The binder covers a mostly helical face of its target, chorismate mutase from Cyanophyceae. Greasy patches there lie beside acidic residues, and a proline-containing loop runs along one edge. The binder is a nanobody, which reaches this face mainly through its three variable loops (CDR1 to CDR3). Everything said here about structure or binding is calculated, and nothing has been measured.

Target sequence: MVERVRAIRGATTAAANTPQSIAEAVTELLDHLLDRNPVEVDDVVNVIFSVTPDLNTIYPAQVARSRPGWDQVPLLDVQHMQVTGGLACCIRVLMQINTQRPRSQIHHVYLRGAKELRPDLETQSLHYSSVEARNLTS

Starting binder, the first template: QVQLQESGGGLVQAGGSLRLSCAASGYTDSIYWMGWYRQAPGKEREFVAAIYRKGKIEYADSVKGRFTISRDNAKNTVYLQMNSLKPEDTAVYYCAALDFGSDFREYWGQGTQVTVSS

Here is the predicted structure of the unmutated complex.
Amino acid sequence: MVERVRAIRGATTAAANTPQSIAEAVTELLDHLLDRNPVEVDDVVNVIFSVTPDLNTIYPAQVARSRPGWDQVPLLDVQHMQVTGGLACCIRVLMQINTQRPRSQIHHVYLRGAKELRPDLETQSLHYSSVEARNLTS
Amino acid sequence: QVQLQESGGGLVQAGGSLRLSCAASGYTDSIYWMGWYRQAPGKEREFVAAIYRKGKIEYADSVKGRFTISRDNAKNTVYLQMNSLKPEDTAVYYCAALDFGSDFREYWGQGTQVTVSS
């Protein structure tokens, strides 16, 4: 298999705008991303977080840098644009990795309230038909 | 606040073993992971091993199969069993912990020297 750069998307919500709540949400999101997409830290090219404006008490990159072995991973935080009716307290992530896995084996992760961004990924099924619903995909 | 104290370093011949200990004291209820980093002279500090609150364990590739991390929750102590030691393992070993408390903080021990002679 040929090694390629692949991107993994994810999102979650924080329970509150506090350092502890944001750290818990970011950590949970990264744990699930890495569990679903096993990769050595040295093969993580970068991680980009975006947060909605209502989350401003700690940097998601600070949380990610504090993971064991992640002190050298390139990290960036960006402000997510404010969209009327958009999901509140939302943390989104884009992670780029070097891997030999094909795109079909890359697993995107949507947790907590962010599951409404991809209802087509729900394991319980009324949302299979909602793939056609616009504004619910990330 | 959390205080970390390492012990168990020393001099050992290549192929030998050492066991490091790291005892945590203070407000330890919100520690999310504890683990080990090491730093050889003139090199950057590098990750060695970590154990998470819920039991997940991670190792650096360079130590997999040779080092084992474990934990005694009653003593708030983490251990690093280092087997099949190589001269390349010579470094100061630091205990580290991530606390998810109100100010989200990393804590570091003072370090313990491990020297592996050929």

Numbering is sequential along each chain. On the target, helix residues A23, T27, D31, I58, Q62, V63 and S66 meet the binder, as do loop residues R67 and P68. The binder's F100 and F104 (CDR3) cover the greasy patches, while its W33 (CDR1), A50 and Y52 (both CDR2) sit against P68. Each candidate below is compared with the template, the best design so far.

## Candidate 1: Y32→T

Problem: In the template, binder Y32 in CDR1 packs against target T27 and hydrogen-bonds to target D31. Would the Y32→T mutation be predicted to hurt the binder's grip on the target?

Solution: Yes, it is predicted to weaken binding by a large margin, so the template stays. The model finds no dependable placement for T32. Threonine is small and has no aromatic ring, which probably leaves T27 poorly covered.

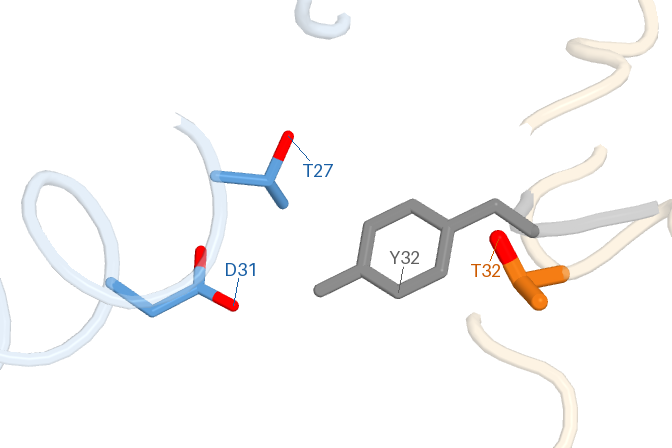
Close-up of Y32→T laid onto the earlier design's pose, with the old side chain gray, the new one orange and target residues T27 and D31 blue. These views use one predicted model apiece and draw its polar contacts as dashes; the text goes by what most predictions agree on, which may be fewer bonds.

## Candidate 2: W33→R

Problem: Binder W33, also in CDR1, packs on target P68, and its side chain hydrogen-bonds to the backbone of target S66. What is predicted to happen to affinity when W33→R is introduced?

Solution: Predicted affinity falls far, and the template is unchanged. R33 has no reliable modelled position. The likely reason is that a charged, flexible chain replaces a broad aromatic surface against a proline.

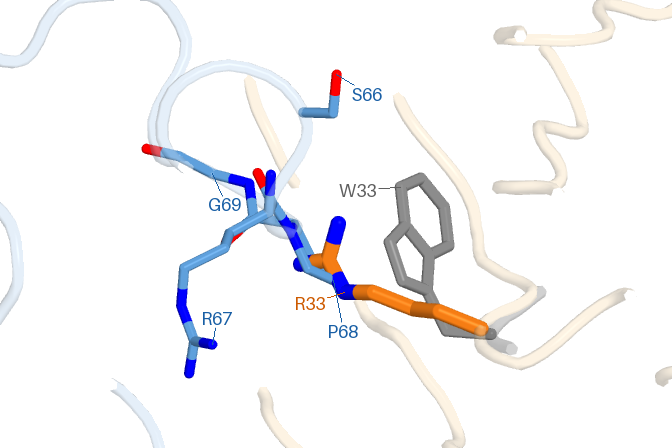
Close-up of W33→R laid onto the earlier design's pose, with target residues S66, R67, P68 and G69.

## Candidate 3: A50→R/F100→W/E106→D

Problem: Three binder residues change together. A50 in CDR2 packs on target P68; F100 in CDR3 packs on target A23, E24 and T27; E106 in CDR3 packs on and hydrogen-bonds to target S66. Does the set compromise predicted binding relative to the template?

Solution: Yes, the prediction is much worse, and the template stays. None of the three new residues settles into a trustworthy pose. Arginine's bulk where a small alanine sat may contribute, but the mutations cannot be separated here.

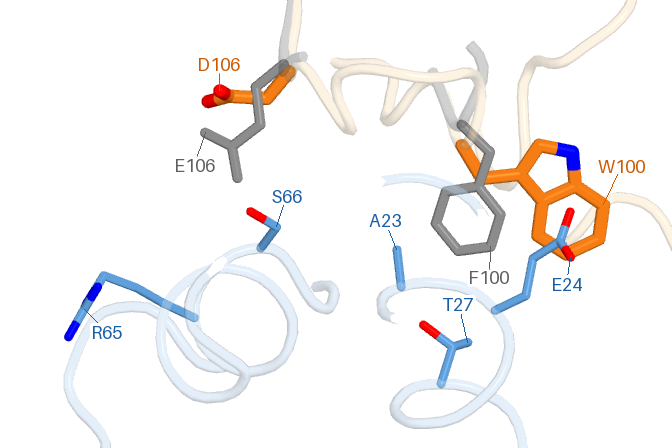
Close-up of F100→W and E106→D laid onto the earlier design's pose, with target residues A23, E24, T27, R65 and S66.

## Candidate 4: L98→N/F100→L/E106→K

Problem: Binder L98 in CDR3 packs on target S66. It changes along with F100, which covers A23, E24 and T27, and E106, which is bonded to S66. Is this candidate predicted to engage the target more strongly?

Solution: No, about as strongly, so the template is kept. N98 now only grazes S66, and L100 makes slight contact with target Q20 and T27. K106, however, forms a salt bridge with target D71. A new charge pairing may be offsetting thinner greasy contact.

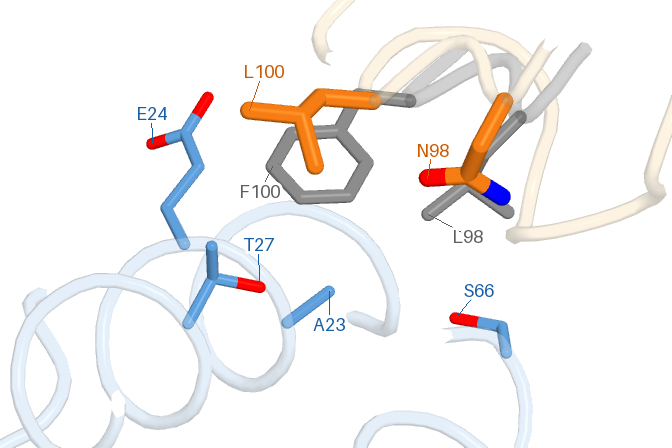
Close-up of F100→L and L98→N, with target residues A23, E24, T27 and S66.

## Candidate 5: Y52→H

Problem: Binder Y52 in CDR2 packs on target P68. Would Y52→H be predicted to hurt the binder's grip?

Solution: Yes, it is predicted to weaken binding, and the template stays. H52 cannot be placed with assurance. Histidine's ring is smaller and more polar than tyrosine's, so it probably covers the proline less well.

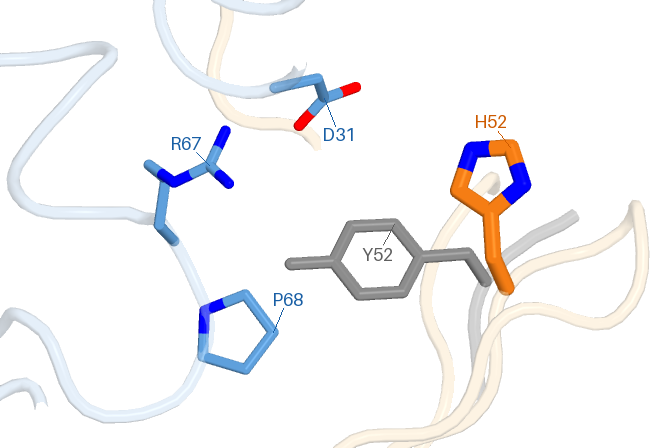
Close-up of Y52→H laid onto the earlier design's pose, with target residues D31, R67 and P68.

## Candidate 6: Y32→K

Problem: Position 32 is tried again, this time with a positive charge in place of the tyrosine that touches target T27 and D31. What is the predicted effect of Y32→K on affinity?

Solution: Predicted affinity drops sharply, and the template holds. The model gives K32 no clear position. Attraction to the acidic D31 apparently does not make up for losing the aromatic ring.

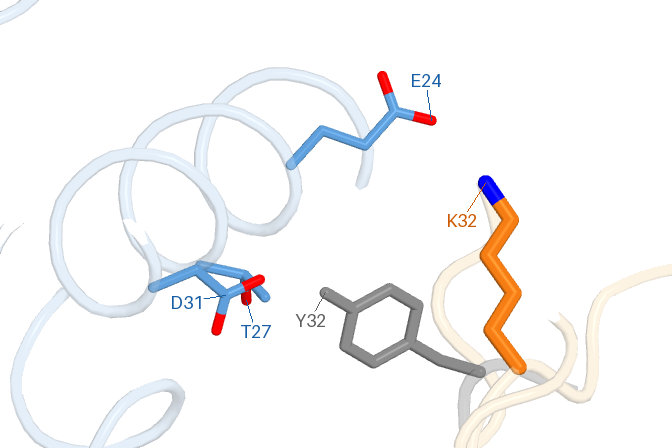
Close-up of Y32→K laid onto the earlier design's pose, with target residues E24, T27 and D31.

## Candidate 7: E106→K

Problem: Binder E106 packs on and hydrogen-bonds to target S66. Does E106→K, now on its own, compromise predicted binding relative to the template?

Solution: No, it is a predicted improvement, and this candidate becomes the template. K106 gives up S66 for a salt bridge with target D71, and binder Y37, a framework residue, also reaches D71. Opposite charges meeting is the likely reason. Since K106 does better alone than in candidate 4, the changes at 98 and 100 there probably carried a cost.

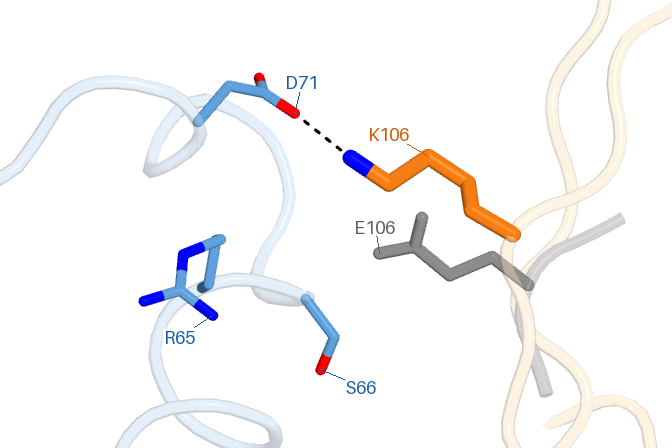
Close-up of E106→K, with target residues R65, S66 and D71.

## Candidate 8: S102→K

Problem: Binder S102 in CDR3 makes no steady contact with the target. Is S102→K predicted to let the binder engage it more strongly?

Solution: Yes, more strongly, and the template now carries both K102 and K106. Yet K102 makes no steady target contact either, so the contacts do not explain the gain.

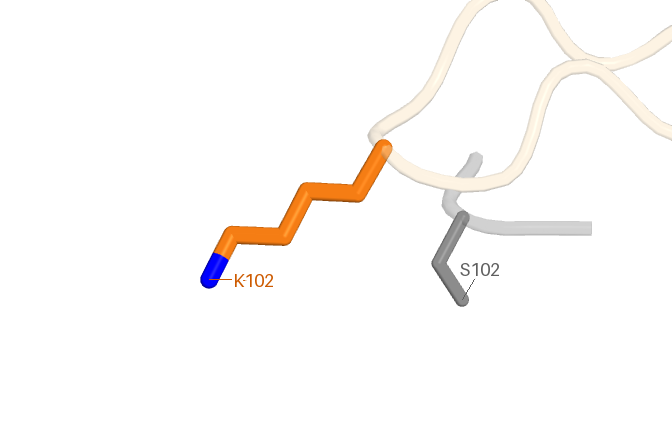
Close-up of S102→K, where no target residue is close enough to be drawn.

## Candidate 9: Y32→W/Y52→F/F104→L

Problem: Binder Y32 touches target T27 and D31, Y52 packs on P68, and F104 in CDR3 packs on A23, I58, V63 and S66. Would changing all three be predicted to hurt the binder's grip?

Solution: Yes, predicted binding is far weaker, and the template stays. W32 shifts to target E24, F52 keeps P68, and L104 touches I58, Q62 and V63. Binder K56 gains a salt bridge with D31, but framework K64 loses its own with target E40. The displaced contact at 32 may matter, though the trio hides individual effects.

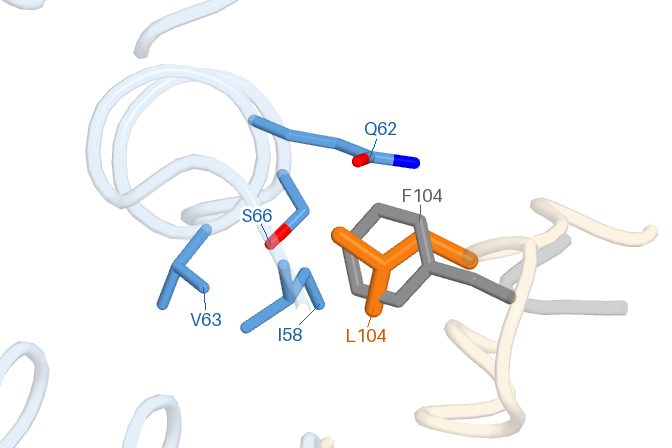
Close-up of F104→L, with the old binder laid onto the new pose and target residues I58, Q62, V63 and S66.

## Candidate 10: Y32→F/F100→Y/K106→G

Problem: Binder Y32 contacts T27 and D31, F100 packs on E24 and T27, and K106 holds its salt bridge with D71. What is predicted to happen to affinity when all three change?

Solution: Predicted affinity falls heavily, and the template is retained. No new residue has a dependable pose. Glycine has no side chain to pair with D71, which may be part of the loss, but the shares remain unknown.

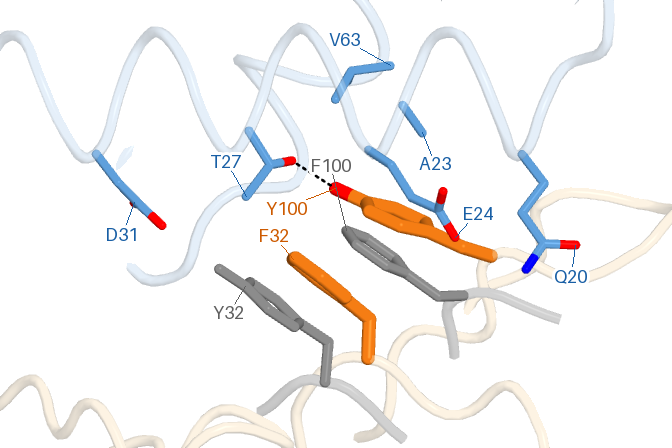
Close-up of F100→Y and Y32→F, with target residues Q20, A23, E24, T27, D31 and V63.

## Candidate 11: E58→D/F100→W/K106→N

Problem: Binder E58 in CDR2 only brushes target P68, while F100 packs on E24 and T27 and K106 pairs with D71. Does this set compromise predicted binding relative to the template?

Solution: Yes, it is predicted to be worse, and the template stays. D58 makes no steady contact, W100 packs on A23 and E24, and N106 just skims S66. Asparagine is neutral and cannot form a salt bridge with D71, a plausible but unisolated factor.

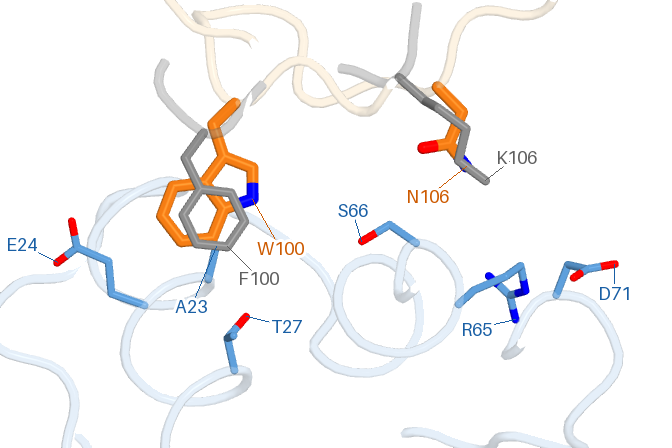
Close-up of F100→W and K106→N, with target residues A23, E24, T27, R65, S66 and D71.

## Candidate 12: W33→Y/A50→S/F100→K

Problem: Binder W33 and A50 both pack on target P68, with W33 also bonded to S66, and F100 covers E24 and T27. Is the triple mutant predicted to engage the target more strongly?

Solution: No, much less strongly, and the template is unchanged. The model leaves all three replacements without a settled position. Putting a charged lysine in place of a greasy ring at 100 may contribute, though nothing here isolates it.

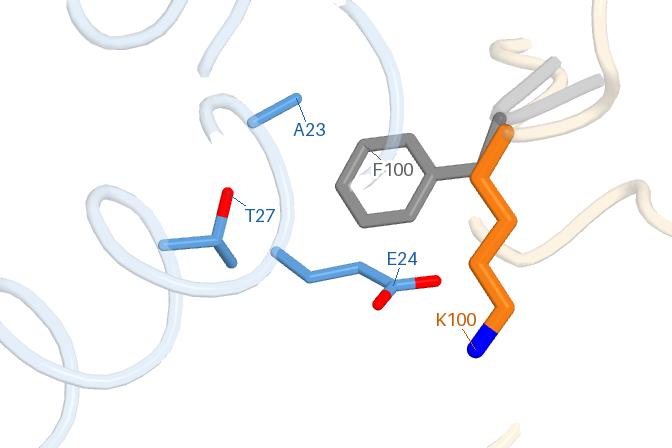
Close-up of F100→K laid onto the earlier design's pose, with target residues A23, E24 and T27.

## Candidate 13: L98→P

Problem: Binder L98 packs on target S66. Would L98→P be predicted to hurt the binder's grip?

Solution: Yes, it is predicted to weaken binding, so the template stays. P98 loses steady contact with the target. W33 also loses its hydrogen bond to S66, F100 its contact with T27, and F104 its contact with S66. Proline's rigidity probably disturbs the loop.

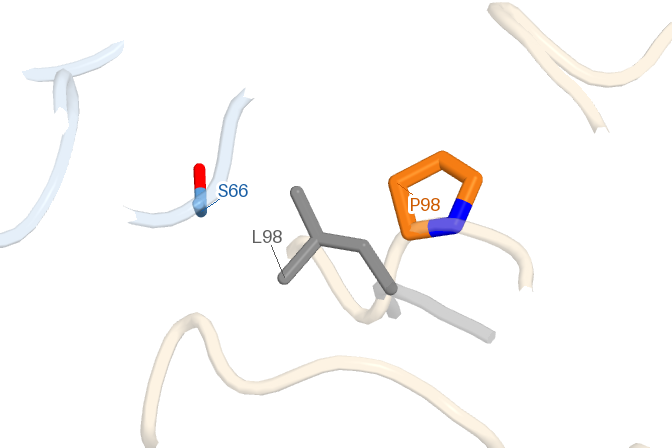
Close-up of L98→P, with target residue S66.

## Candidate 14: Y32→R/L98→R/F104→D

Problem: Binder Y32 contacts T27 and D31, L98 packs on S66, and F104 packs on A23, I58, V63 and S66. What is the predicted effect on affinity of replacing all three with charged residues?

Solution: Predicted affinity falls by a wide margin, and the template holds. None of the replacements finds a credible pose. An acidic side chain facing greasy I58 and V63 is probably unfavorable, but the three effects are not separated.

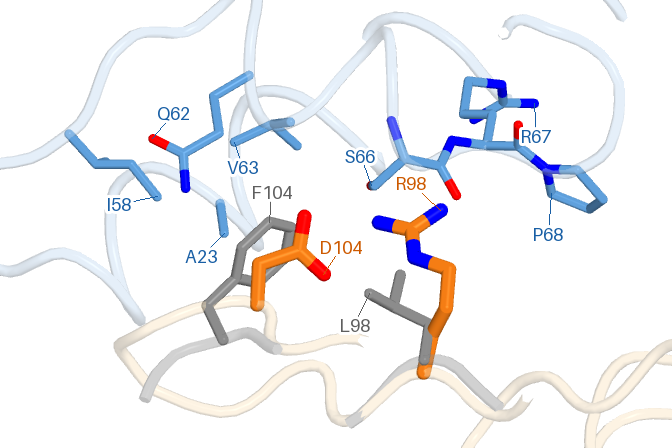
Close-up of F104→D and L98→R laid onto the earlier design's pose, with target residues A23, I58, Q62, V63, S66, R67 and P68.

## Candidate 15: W33→V

Problem: Binder W33 packs on target P68 and hydrogen-bonds to the backbone of S66. Does W33→V compromise predicted binding relative to the template?

Solution: Yes, it is predicted to be worse, and the template remains. V33 still packs on P68, but Y37 loses its contacts with D71. Valine is greasy but much smaller than tryptophan, so it probably buries less surface.

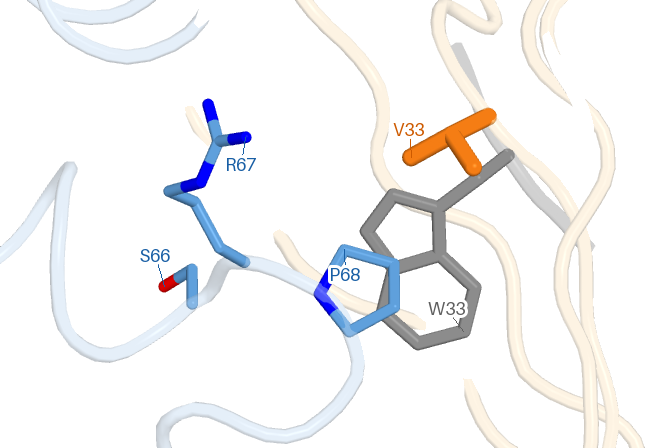
Close-up of W33→V, with target residues S66, R67 and P68.

## Candidate 16: F104→L

Problem: Binder F104 packs on target A23, I58, V63 and S66. Is F104→L, taken alone, predicted to let the binder engage the target more strongly?

Solution: No, about as strongly, and the template is kept. L104 still packs on I58 and V63. Another greasy side chain seems to suit this patch nearly as well, which makes F104→L an unlikely main cause of candidate 9's loss.

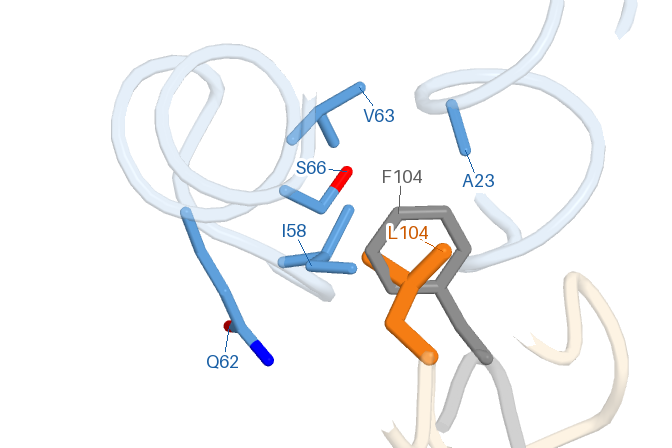
Close-up of F104→L, with target residues A23, I58, Q62, V63 and S66.

## Candidate 17: Y32→H/Y52→N/K56→R

Problem: Binder Y32 contacts T27 and D31, Y52 packs on P68, and K56 in CDR2 sits near the like-charged target R67. Would this trio be predicted to hurt the binder's grip?

Solution: No, it is predicted to improve it by a large margin, and the candidate becomes the template. H32 keeps T27, N52 hydrogen-bonds to D31, and R56 forms salt bridges with D31 and D35. Binder E58 also pairs with R67, while W33 loses its bond to S66. Better-matched charges are the likely reason, but the three mutations are not tested apart.

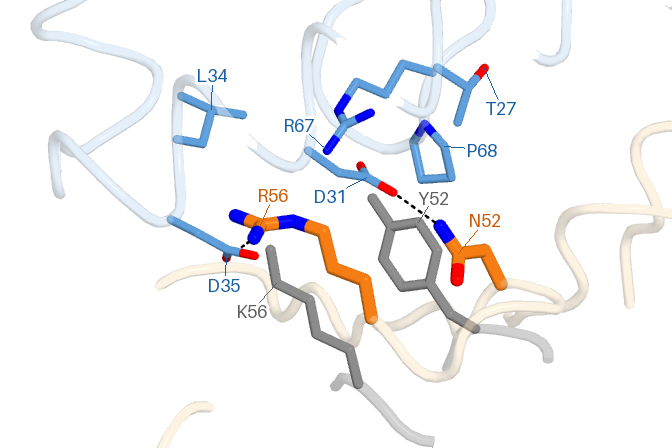
Close-up of K56→R and Y52→N, with target residues T27, D31, L34, D35, R67 and P68.

## The final design

The last candidate is the best overall, and is predicted to bind far better than the start. It carries Y32→H, Y52→N, K56→R, S102→K and E106→K.

Final binder sequence: QVQLQESGGGLVQAGGSLRLSCAASGYTDSIHWMGWYRQAPGKEREFVAAINRKGRIEYADSVKGRFTISRDNAKNTVYLQMNSLKPEDTAVYYCAALDFGKDFRKYWGQGTQVTVSS

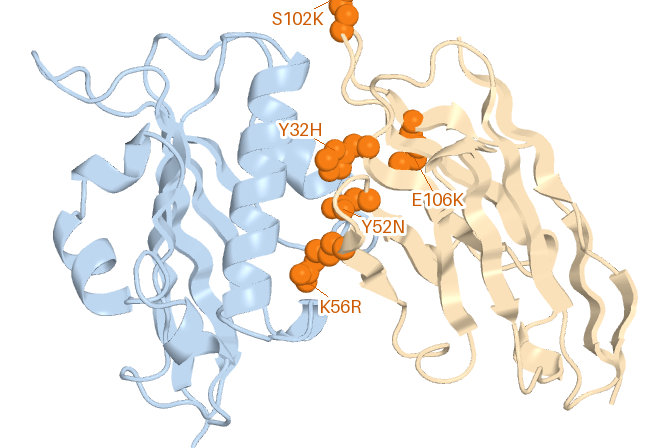
The whole final complex, with the target pale blue, the binder pale orange and the side chains that differ from the start as orange spheres.

## What this target wants from a binder

The predictions favor a greasy core with charges matched around it. At binder position 33, they favor tryptophan's broad surface against target P68; valine is worse alone, and arginine far worse. Position 98 favors leucine over proline. Position 104 needs a greasy side chain over I58 and V63, and leucine serves about as well as phenylalanine. Phenylalanine at 100 and alanine at 50 remain in the best design, but their replacements were only tried in groups, so the case for them is softer.

Around that core, the target's acidic D31 and D35 appear to favor arginine at 56 with asparagine at 52, and R67 can pair with glutamate at 58. This rests on one combined change. A salt bridge from K56 to D31 did not rescue candidate 9, and histidine at 52 did worse alone. Position 32 is touchy: threonine and lysine are each far worse alone, and histidine succeeds only alongside its two partners. Lysine at 106 helps by itself, apparently through D71, although the final model no longer shows that contact. Lysine at 102 helps for no visible reason.

What the predictions advise against is placing charge in the greasy contacts, shrinking the tryptophan at 33, or stiffening the loop at 98 with proline.